Changing a minibinder against hemolysin A

The target is hemolysin A from Mycoplasmatota, possibly a single domain of it: MKKTLKELIKQKYNLDDKTIDSLAMQGKIFVNNEKIFLSSFKFKEDCKIEINDKKNKYVSRGAYKLKKAIEEFNIQPEDKICLDIGSSTGGFVQVLLEYKAKKVYALDSGTNQLDFSLRQNKNVFVYEKTNLKNITSEMFKEKIDLITCDVSFISLKNVFEICNRSFENGVKIMALIKPQFEASSKFVEPGGYVKEEHHEYIKNKIIRFANDNNFYLIKQIIKSPILGDKSKNIEYLSFFEKKEMRKNER

The starting binder is: MSEVEKRVVEVYNSIDVDELLDSVEIDNFKNALFQIVAKQIYKDFPETSYEVLDDIIEEVLNELLLEGF

Structure prediction before any mutation:
């Protein structure tokens, strides 16, 4: 019995109709080693389908940032309650699910950006049109174990402040440090580039913001595997834990 | 709120932020916004040092961006 290529891909891949049509038109879908440009063509169910674009394994290339952080920092999302701040299309959400997180809260100030397949996942709970500033602990049915954060424009200072007042001791944050959004404007060159010579100061500043809000570095900060898209900035992965600082400890 | 801080907010509110986002690369947006605001603030407060004004502009813009994003 023959089915359309679109139907066969949906049985095997978590892709929507528009994405399938786009991949076919780009010549990235192969059936029995032949390039197929029309997803409406019919094939036997036992045909060999290959999608030749490893860049589309995840809904976002940003997923590889969290994947490296999980490996290098030995993060354990399995059976954890996670909050992803700035989810966008859901690259981090997808990785957390891959690593068997029990539940993922996906927070975004925008609307309808989270990929449809992730939005329909029973373990994903979406807070759209929700400004980070306005979150409260009552929005989450469970204690949050792990926070992931890849935000644009706003400073991690604000992220640490809000998370400190909203979540209990022991919560951990994996956060992107993006020099183009943390540096003083005098150090930001055309296109958003920040010379690497300023990056140590920026990383130390972020550590101070964290410490002022009871978050302490767990592992040494490492380079992200992905540069800033147009700016080419080196970005960094960081991992902190909330602890109550004793007033007399220095 | 200081006079400079109030003026930064006024200038920011006069900017079409959505149009600016469409006209610049995402990694340059925050700096582009800073430069637009700073140009007006330097004119409005010519007797205050750029260092002091820049610090105020950056602090206020960080809070405004948090509210918008």
């Amino acid at each position: 019995m023959k089915k359309t290529l679109k139907e066969l891909i949906k049985q095997k891949y978590n892709l929507d109709d528009k994405t399938i049509d786009s991949l076919a038109m780009q010549g990235k879908i192969f059936v029995n080693n032949e390039k197929i440009f029309l997803s409406s063509f019919k094939f036997k169910e036992d045909c060999k389908i290959e999608i030749n674009d490893k860049k589309n394994k995840y809904v976002s290339r940003g997923a590889y940032k969290l994947k490296k952080a999980i490996e290098e920092f030995n993060i354990q999302p399995e059976d954890k309650i996670c909050l992803d701040i700035g989810s966008s299309t859901g690259g981090f959400v997808q990785v957390l699910l891959e690593y068997k997180a029990k539940k993922v809260y996906a927070l975004d100030s925008g609307t309808n950006q989270l990929d449809f397949s992730l939005r329909q996942n029973k373990n994903v709970f979406v807070y759209e049109k929700t400004n980070l500033k306005n979150i409260t602990s009552e929005m989450f049915k469970e204690k949050i174990d792990l926070i992931t954060c890849d935000v644009s424009f706003i400073s991690l200072k604000n992220v640490f402040e809000i998370c400190n007042r909203s979540f209990e001791n022991g919560v951990k944050i994996m956060a992107l440090i993006k020099p183009q959004f943390e540096a003083s404007s005098k150090f930001v060159e055309p296109g958003g580039y920040v010379k690497e010579e300023h990056h140590e100061y920026i990383k130390n500043k972020i550590i101070r913001f964290a410490n002022d809000n009871n978050f302490y570095l767990i592992k040494q900060i490492i380079k992200s595997p992905i540069l800033g898209d147009k700016s080419k900035n080196i970005e960094y992965l960081s991992f902190f834990e909330k602890k109550e600082m004793r007033k007399n400890e220095r | 709120m200081s006079e400079v801080e109030k003026r930064v907010v006024e200038v920011y509110n006069s900017i079409d932020v959505d149009e600016l986002l469409d006209s610049v690369e995402i990694d340059n947006f925050k700096n582009a916004l800073f430069q637009i605001v700073a140009k007006q603030i330097y004119k409005d407060f010519p007797e205050t040092s750029y260092e002091v004004l820049d610090d105020i502009i950056e602090e206020v813009l960080n809070e405004l961006l948090l509210e918008g994003f």

All structures and effects on binding described here are computed predictions, not laboratory measurements.

With the starting binder as the reference, what does Ile26His do in its third helix?

Prediction: The change is expected to enhance affinity greatly and becomes the reference. Isoleucine only rests against the target's Phe153. Histidine keeps that contact, reaches target Phe181 and hydrogen-bonds to target Ser152. A ring with polar nitrogens seems well suited to this mixed aromatic and polar patch.

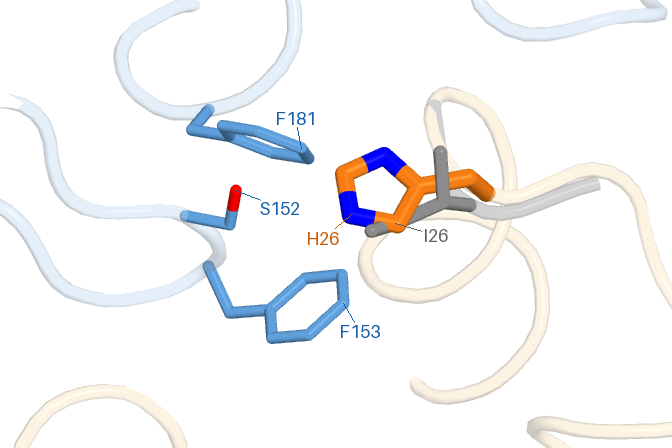
Ile26His beside target Ser152, Phe153 and Phe181, with the old side chain gray, the new one orange and target residues blue. The close-ups each come from a single predicted structure, whose polar contacts are dashed; the discussion ignores those that don't recur across predictions.

What about Glu58Asp + Gly68His, both in the binder's fourth helix?

Prediction: The pair is favored by the calculation and is carried forward. The shorter Asp58 gives up packing against target Ser184, but now packs against target Ser185 and bonds to its side chain as well as its backbone. His68, like the glycine, only grazes target Asn131. The contacts point to Asp58, though this round cannot separate the two changes.

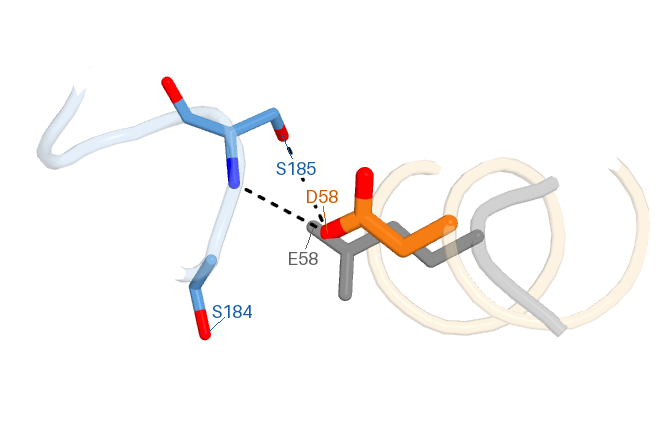
Glu58Asp with target Ser184 and Ser185.

How does the binder fare with Phe34Met + Asp58Asn?

Prediction: The modelled interaction gets weaker, so the reference stays. Met34 still touches target Ser185 from the third helix, but Asn58 loses its hold on that serine. A neutral amide probably accepts these hydrogen bonds less well than a carboxylate, although Met34 may share the blame.

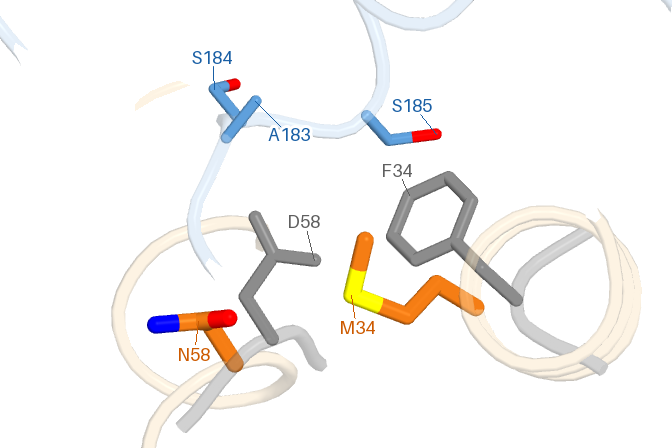
Phe34Met + Asp58Asn near target Ala183, Ser184 and Ser185.

What follows from Phe29Leu + Asn31Gln in the third helix?

Prediction: This pair is expected to hurt badly and is dropped. Leu29 still meets target Phe153, and Gln31 still meets target Val188. However, the binder's His26 loses target Ser152 and Phe181, suggesting an indirect cost.

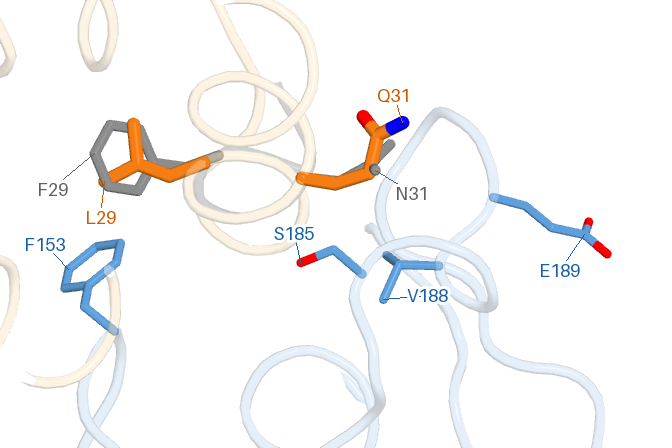
Phe29Leu + Asn31Gln with target Phe153, Ser185 and Val188.

What happens at the binder's C terminus with Phe69Asn?

Prediction: The change is expected to reduce affinity and is not kept. The backbone bond to target Ser109 survives and another forms to target Asn131, but the packing against target Phe153 disappears. Aromatic contact appears to be worth more here than an added polar link.

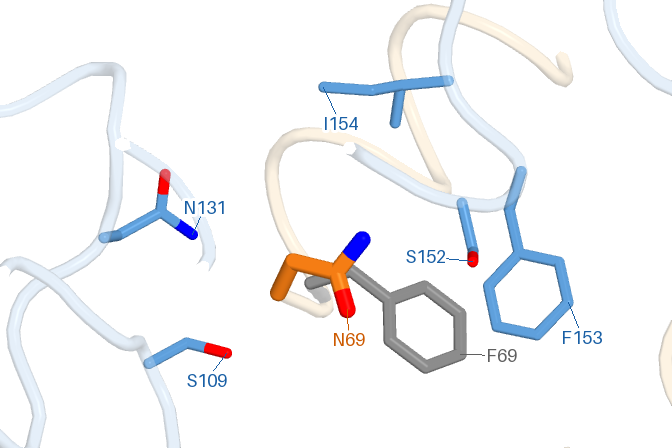
Phe69Asn among target Ser109, Asn131 and Phe153.

Where does Glu25Gln + Asn28Ser lead?

Prediction: The calculation disfavors it, and the reference holds. In the binder's loop, Gln25 still lies against target Lys230, though without a complementary charge. Asn28 bonds to the backbone of target Gly191 and Gly192, whereas Ser28 merely touches Gly191. Serine may be too short to make those bonds.

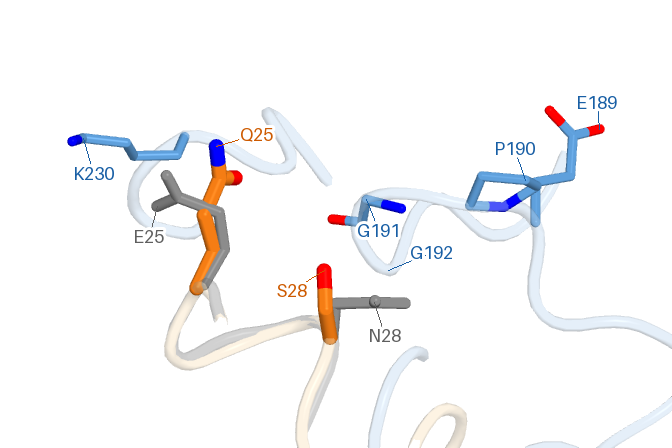
Glu25Gln + Asn28Ser with target Gly191, Gly192 and Lys230.

What if a ring and a branched chain trade places, in Phe29Leu + Leu66Phe?

Prediction: The modelled interaction gets much weaker, and the pair is discarded. Phe66 adds target Leu132 and Ile154 to the fourth helix's contacts, yet the binder's His26 again loses target Ser152 and Phe181. Both rounds containing Leu29 show this loss, which makes it the likelier cause.

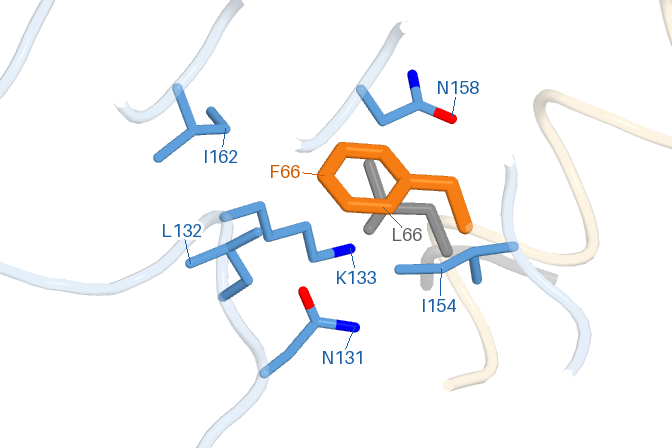
Leu66Phe with target Leu132, Lys133, Ile154 and Asn158.

How is Lys30Met + Asp54Asn received?

Prediction: It is predicted to be very damaging and is left behind. Met30 packs against target Phe153 and Phe181, but cannot replace the lysine's hydrogen bond to the Phe181 backbone. Binder position 54 hardly reaches target Ser185 in either form, so the missing amino group is the more plausible explanation.

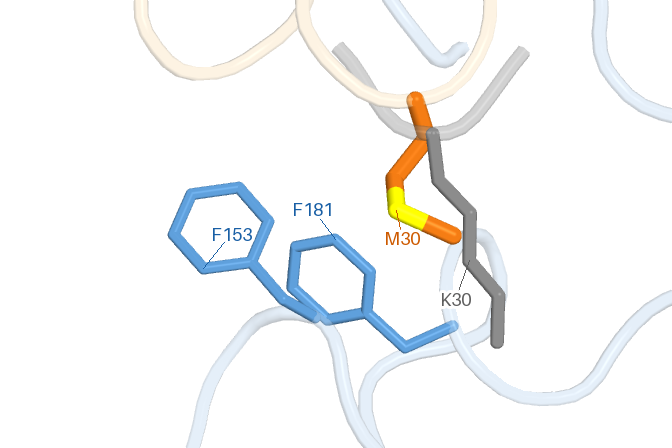
Lys30Met beside target Phe153 and Phe181.

What should we expect of His26Ala + Glu67Arg?

Prediction: The pair is expected to hurt, leaving the reference in place. Ala26 retains only target Phe153. Arg67 keeps a backbone bond to target Asn131 but forfeits the salt bridge to target Lys133, as a charge reversal would suggest. Either loss could matter.

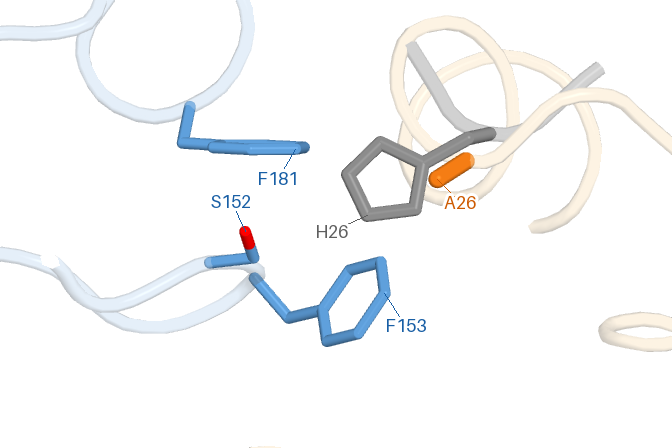
His26Ala with target Ser152, Phe153 and Phe181.

And what of Val37Ile + Asn62Glu?

Prediction: The pair is predicted to be advantageous and joins the reference. Asn62 only brushes target Asn158. Glu62 hydrogen-bonds to it and to the target's Ser155 backbone, while packing against target Ile154 and Ser155. Greater reach and a strong acceptor probably help. Binder position 37 has no stable target contact before or after, though an effect within the binder remains possible.

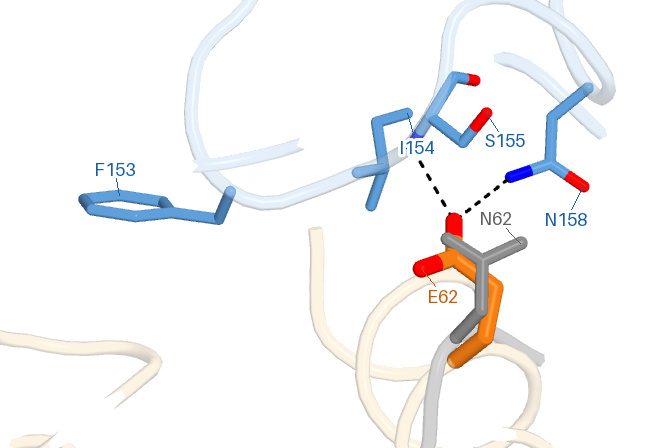
Asn62Glu with target Ile154, Ser155 and Asn158.

What comes of shortening two side chains with Leu21Val + Glu25Asp?

Prediction: The pair is predicted to be tolerated, with no clear gain, so it is not adopted. Val21 still reaches target Phe153 from the second helix. Asp25 stays against target Lys230, though it now sits near the like charge of target Asp229. Keeping the same partners may explain the even result.

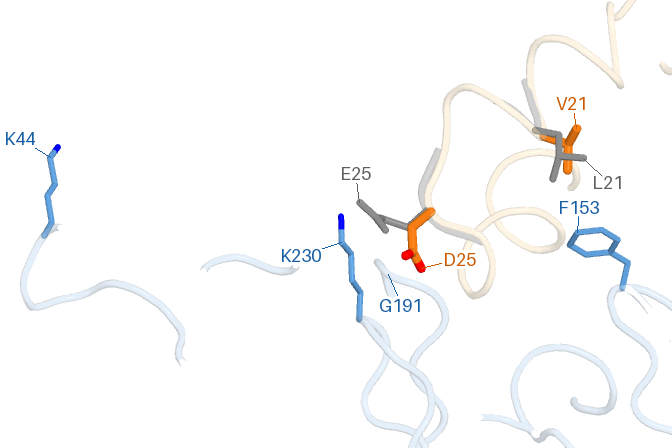
Leu21Val + Glu25Asp with target Phe153 and Lys230.

How do the nonpolar replacements His26Met + Glu62Leu fare?

Prediction: They are disfavored by the calculation and set aside. Met26 touches target Phe153 but misses Ser152 and Phe181, and Leu62 lies against target Ser155 and Asn158 without bonding to them. The binder's Lys30 also loses target Phe153. Packing alone seems a poor substitute for these hydrogen bonds.

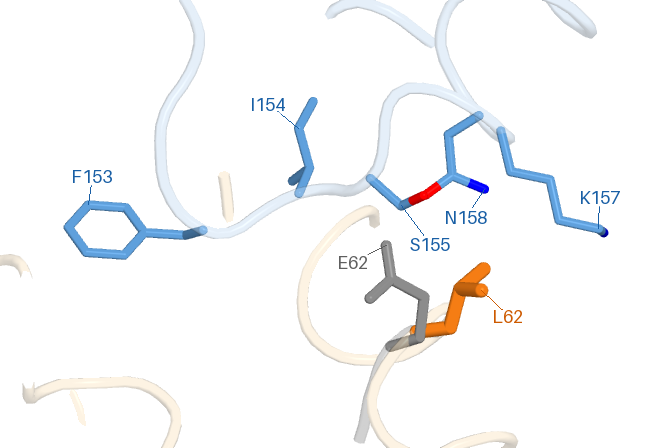
Glu62Leu near target Ile154, Ser155 and Asn158.

What does Phe29Ile + Glu62Tyr bring?

Prediction: It is expected to reduce affinity sharply, and the reference stands. Tyr62 trades the glutamate's bonds for others to target Lys205 and the target's Glu182 backbone. Ile29 still touches target Phe153, but binder His26 loses the same contacts as it does alongside Leu29. A branched chain at 29 may disturb that neighbor.

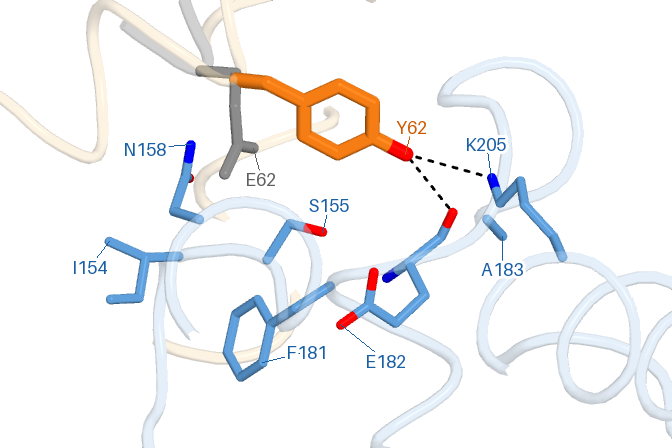
Glu62Tyr with target Ser155, Glu182 and Lys205.

How does the third helix respond to Asp27Tyr + Lys30Glu?

Prediction: The calculation strongly disfavors the pair, which is dropped. The binder can no longer be placed reliably, so its new contacts are unknown. In the reference, Asp27 bonds to the target's Gln180, Ser231 and Asp229 backbone, and Lys30 to the backbone of target Phe153 and Phe181. A bulky ring and a reversed charge plausibly disrupt both networks.

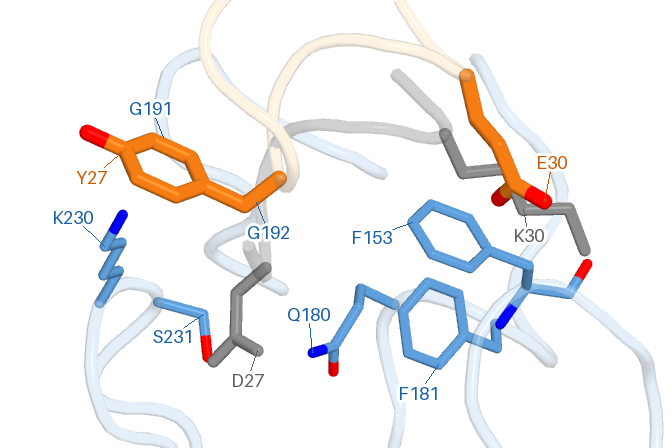
Asp27Tyr + Lys30Glu with target Phe153, Gln180, Phe181 and Ser231.

What is the effect of Lys30His + Glu67Gln?

Prediction: The modelled interaction gets far weaker, and neither change is kept. His30 scarcely reaches target Phe153 and Phe181, and neutral Gln67 loses the salt bridge to target Lys133. Histidine probably lacks the length and dependable charge that let lysine engage backbone carbonyls.

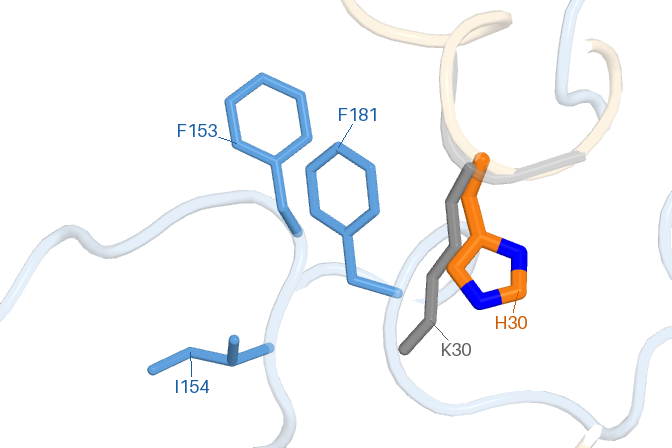
Lys30His beside target Phe153, Ile154 and Phe181.

Where does Phe29Ala + Glu62Lys leave the binder?

Prediction: The pair is predicted to be damaging, so the reference remains. Lys62 touches target Ser155 without the glutamate's hydrogen bonds. Ala29 still contacts target Phe153, and binder His26 keeps its partners. The setback is smaller than in the rounds with Leu29 or Ile29, so losing the ring is unlikely to explain those by itself.

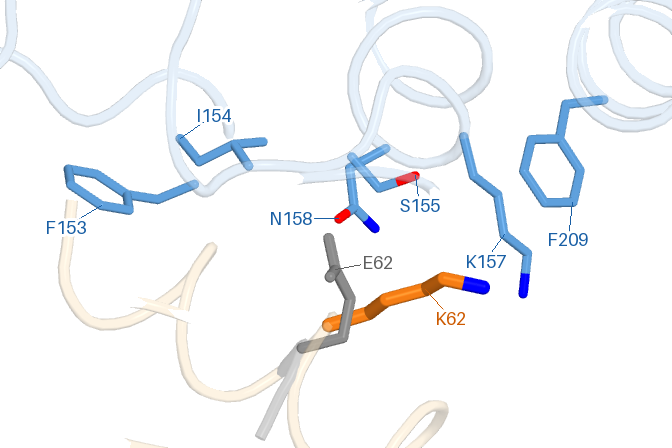
Glu62Lys with target Ser155, Lys157 and Asn158.

What happens with Phe29Arg + Phe69Arg?

Prediction: The pair is expected to hurt severely and is rejected. No trustworthy arrangement of the complex emerges. Both original rings lie against target Phe153, and charged arginines are presumably poor partners for that nonpolar surface.

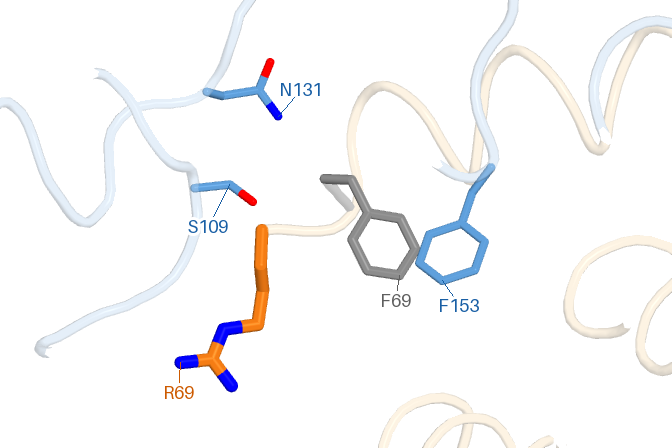
Phe69Arg, laid onto the reference's pose, with target Ser109, Asn131 and Phe153.

The best design carries Ile26His + Val37Ile + Glu58Asp + Asn62Glu + Gly68His. The calculation favors it greatly over the start and models its interface with confidence.

Its sequence is: MSEVEKRVVEVYNSIDVDELLDSVEHDNFKNALFQIIAKQIYKDFPETSYEVLDDIIDEVLEELLLEHF

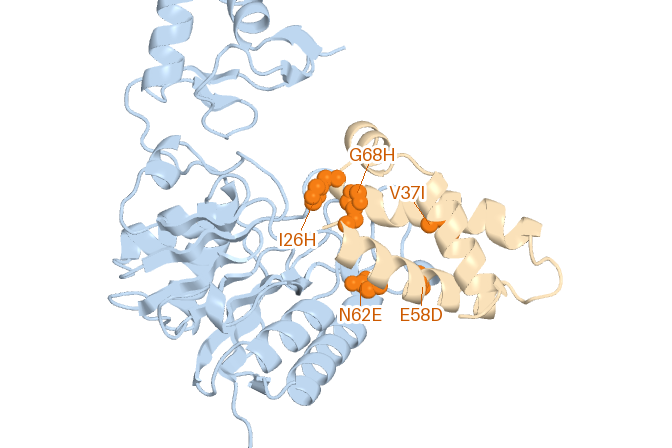
The whole final complex, with the target pale blue, the binder pale orange and side chains that differ from the start as orange spheres.

What, then, does this target want from a binder? The predictions favor nonpolar cover for target Phe153, supplied by the binder's Phe29, Phe69 and an aliphatic residue at 21. Beside them, histidine suits binder position 26, where it both packs and hydrogen-bonds, and gives the only gain traced to a single change.

Around that patch, the predictions favor polar side chains of matching length, many of them bonding to target backbone. On the binder these are Asp27, Asn28, Lys30, a short acid at 58 and a longer one at 62, with Glu67 opposite target Lys133. This evidence comes from paired changes, so each position's share is uncertain.

The calculations argue against replacing binder Lys30, putting leucine or isoleucine at 29, exchanging the rings at 29 and 69 for polar or charged groups, and neutralizing or reversing the acids at 27, 58, 62 and 67.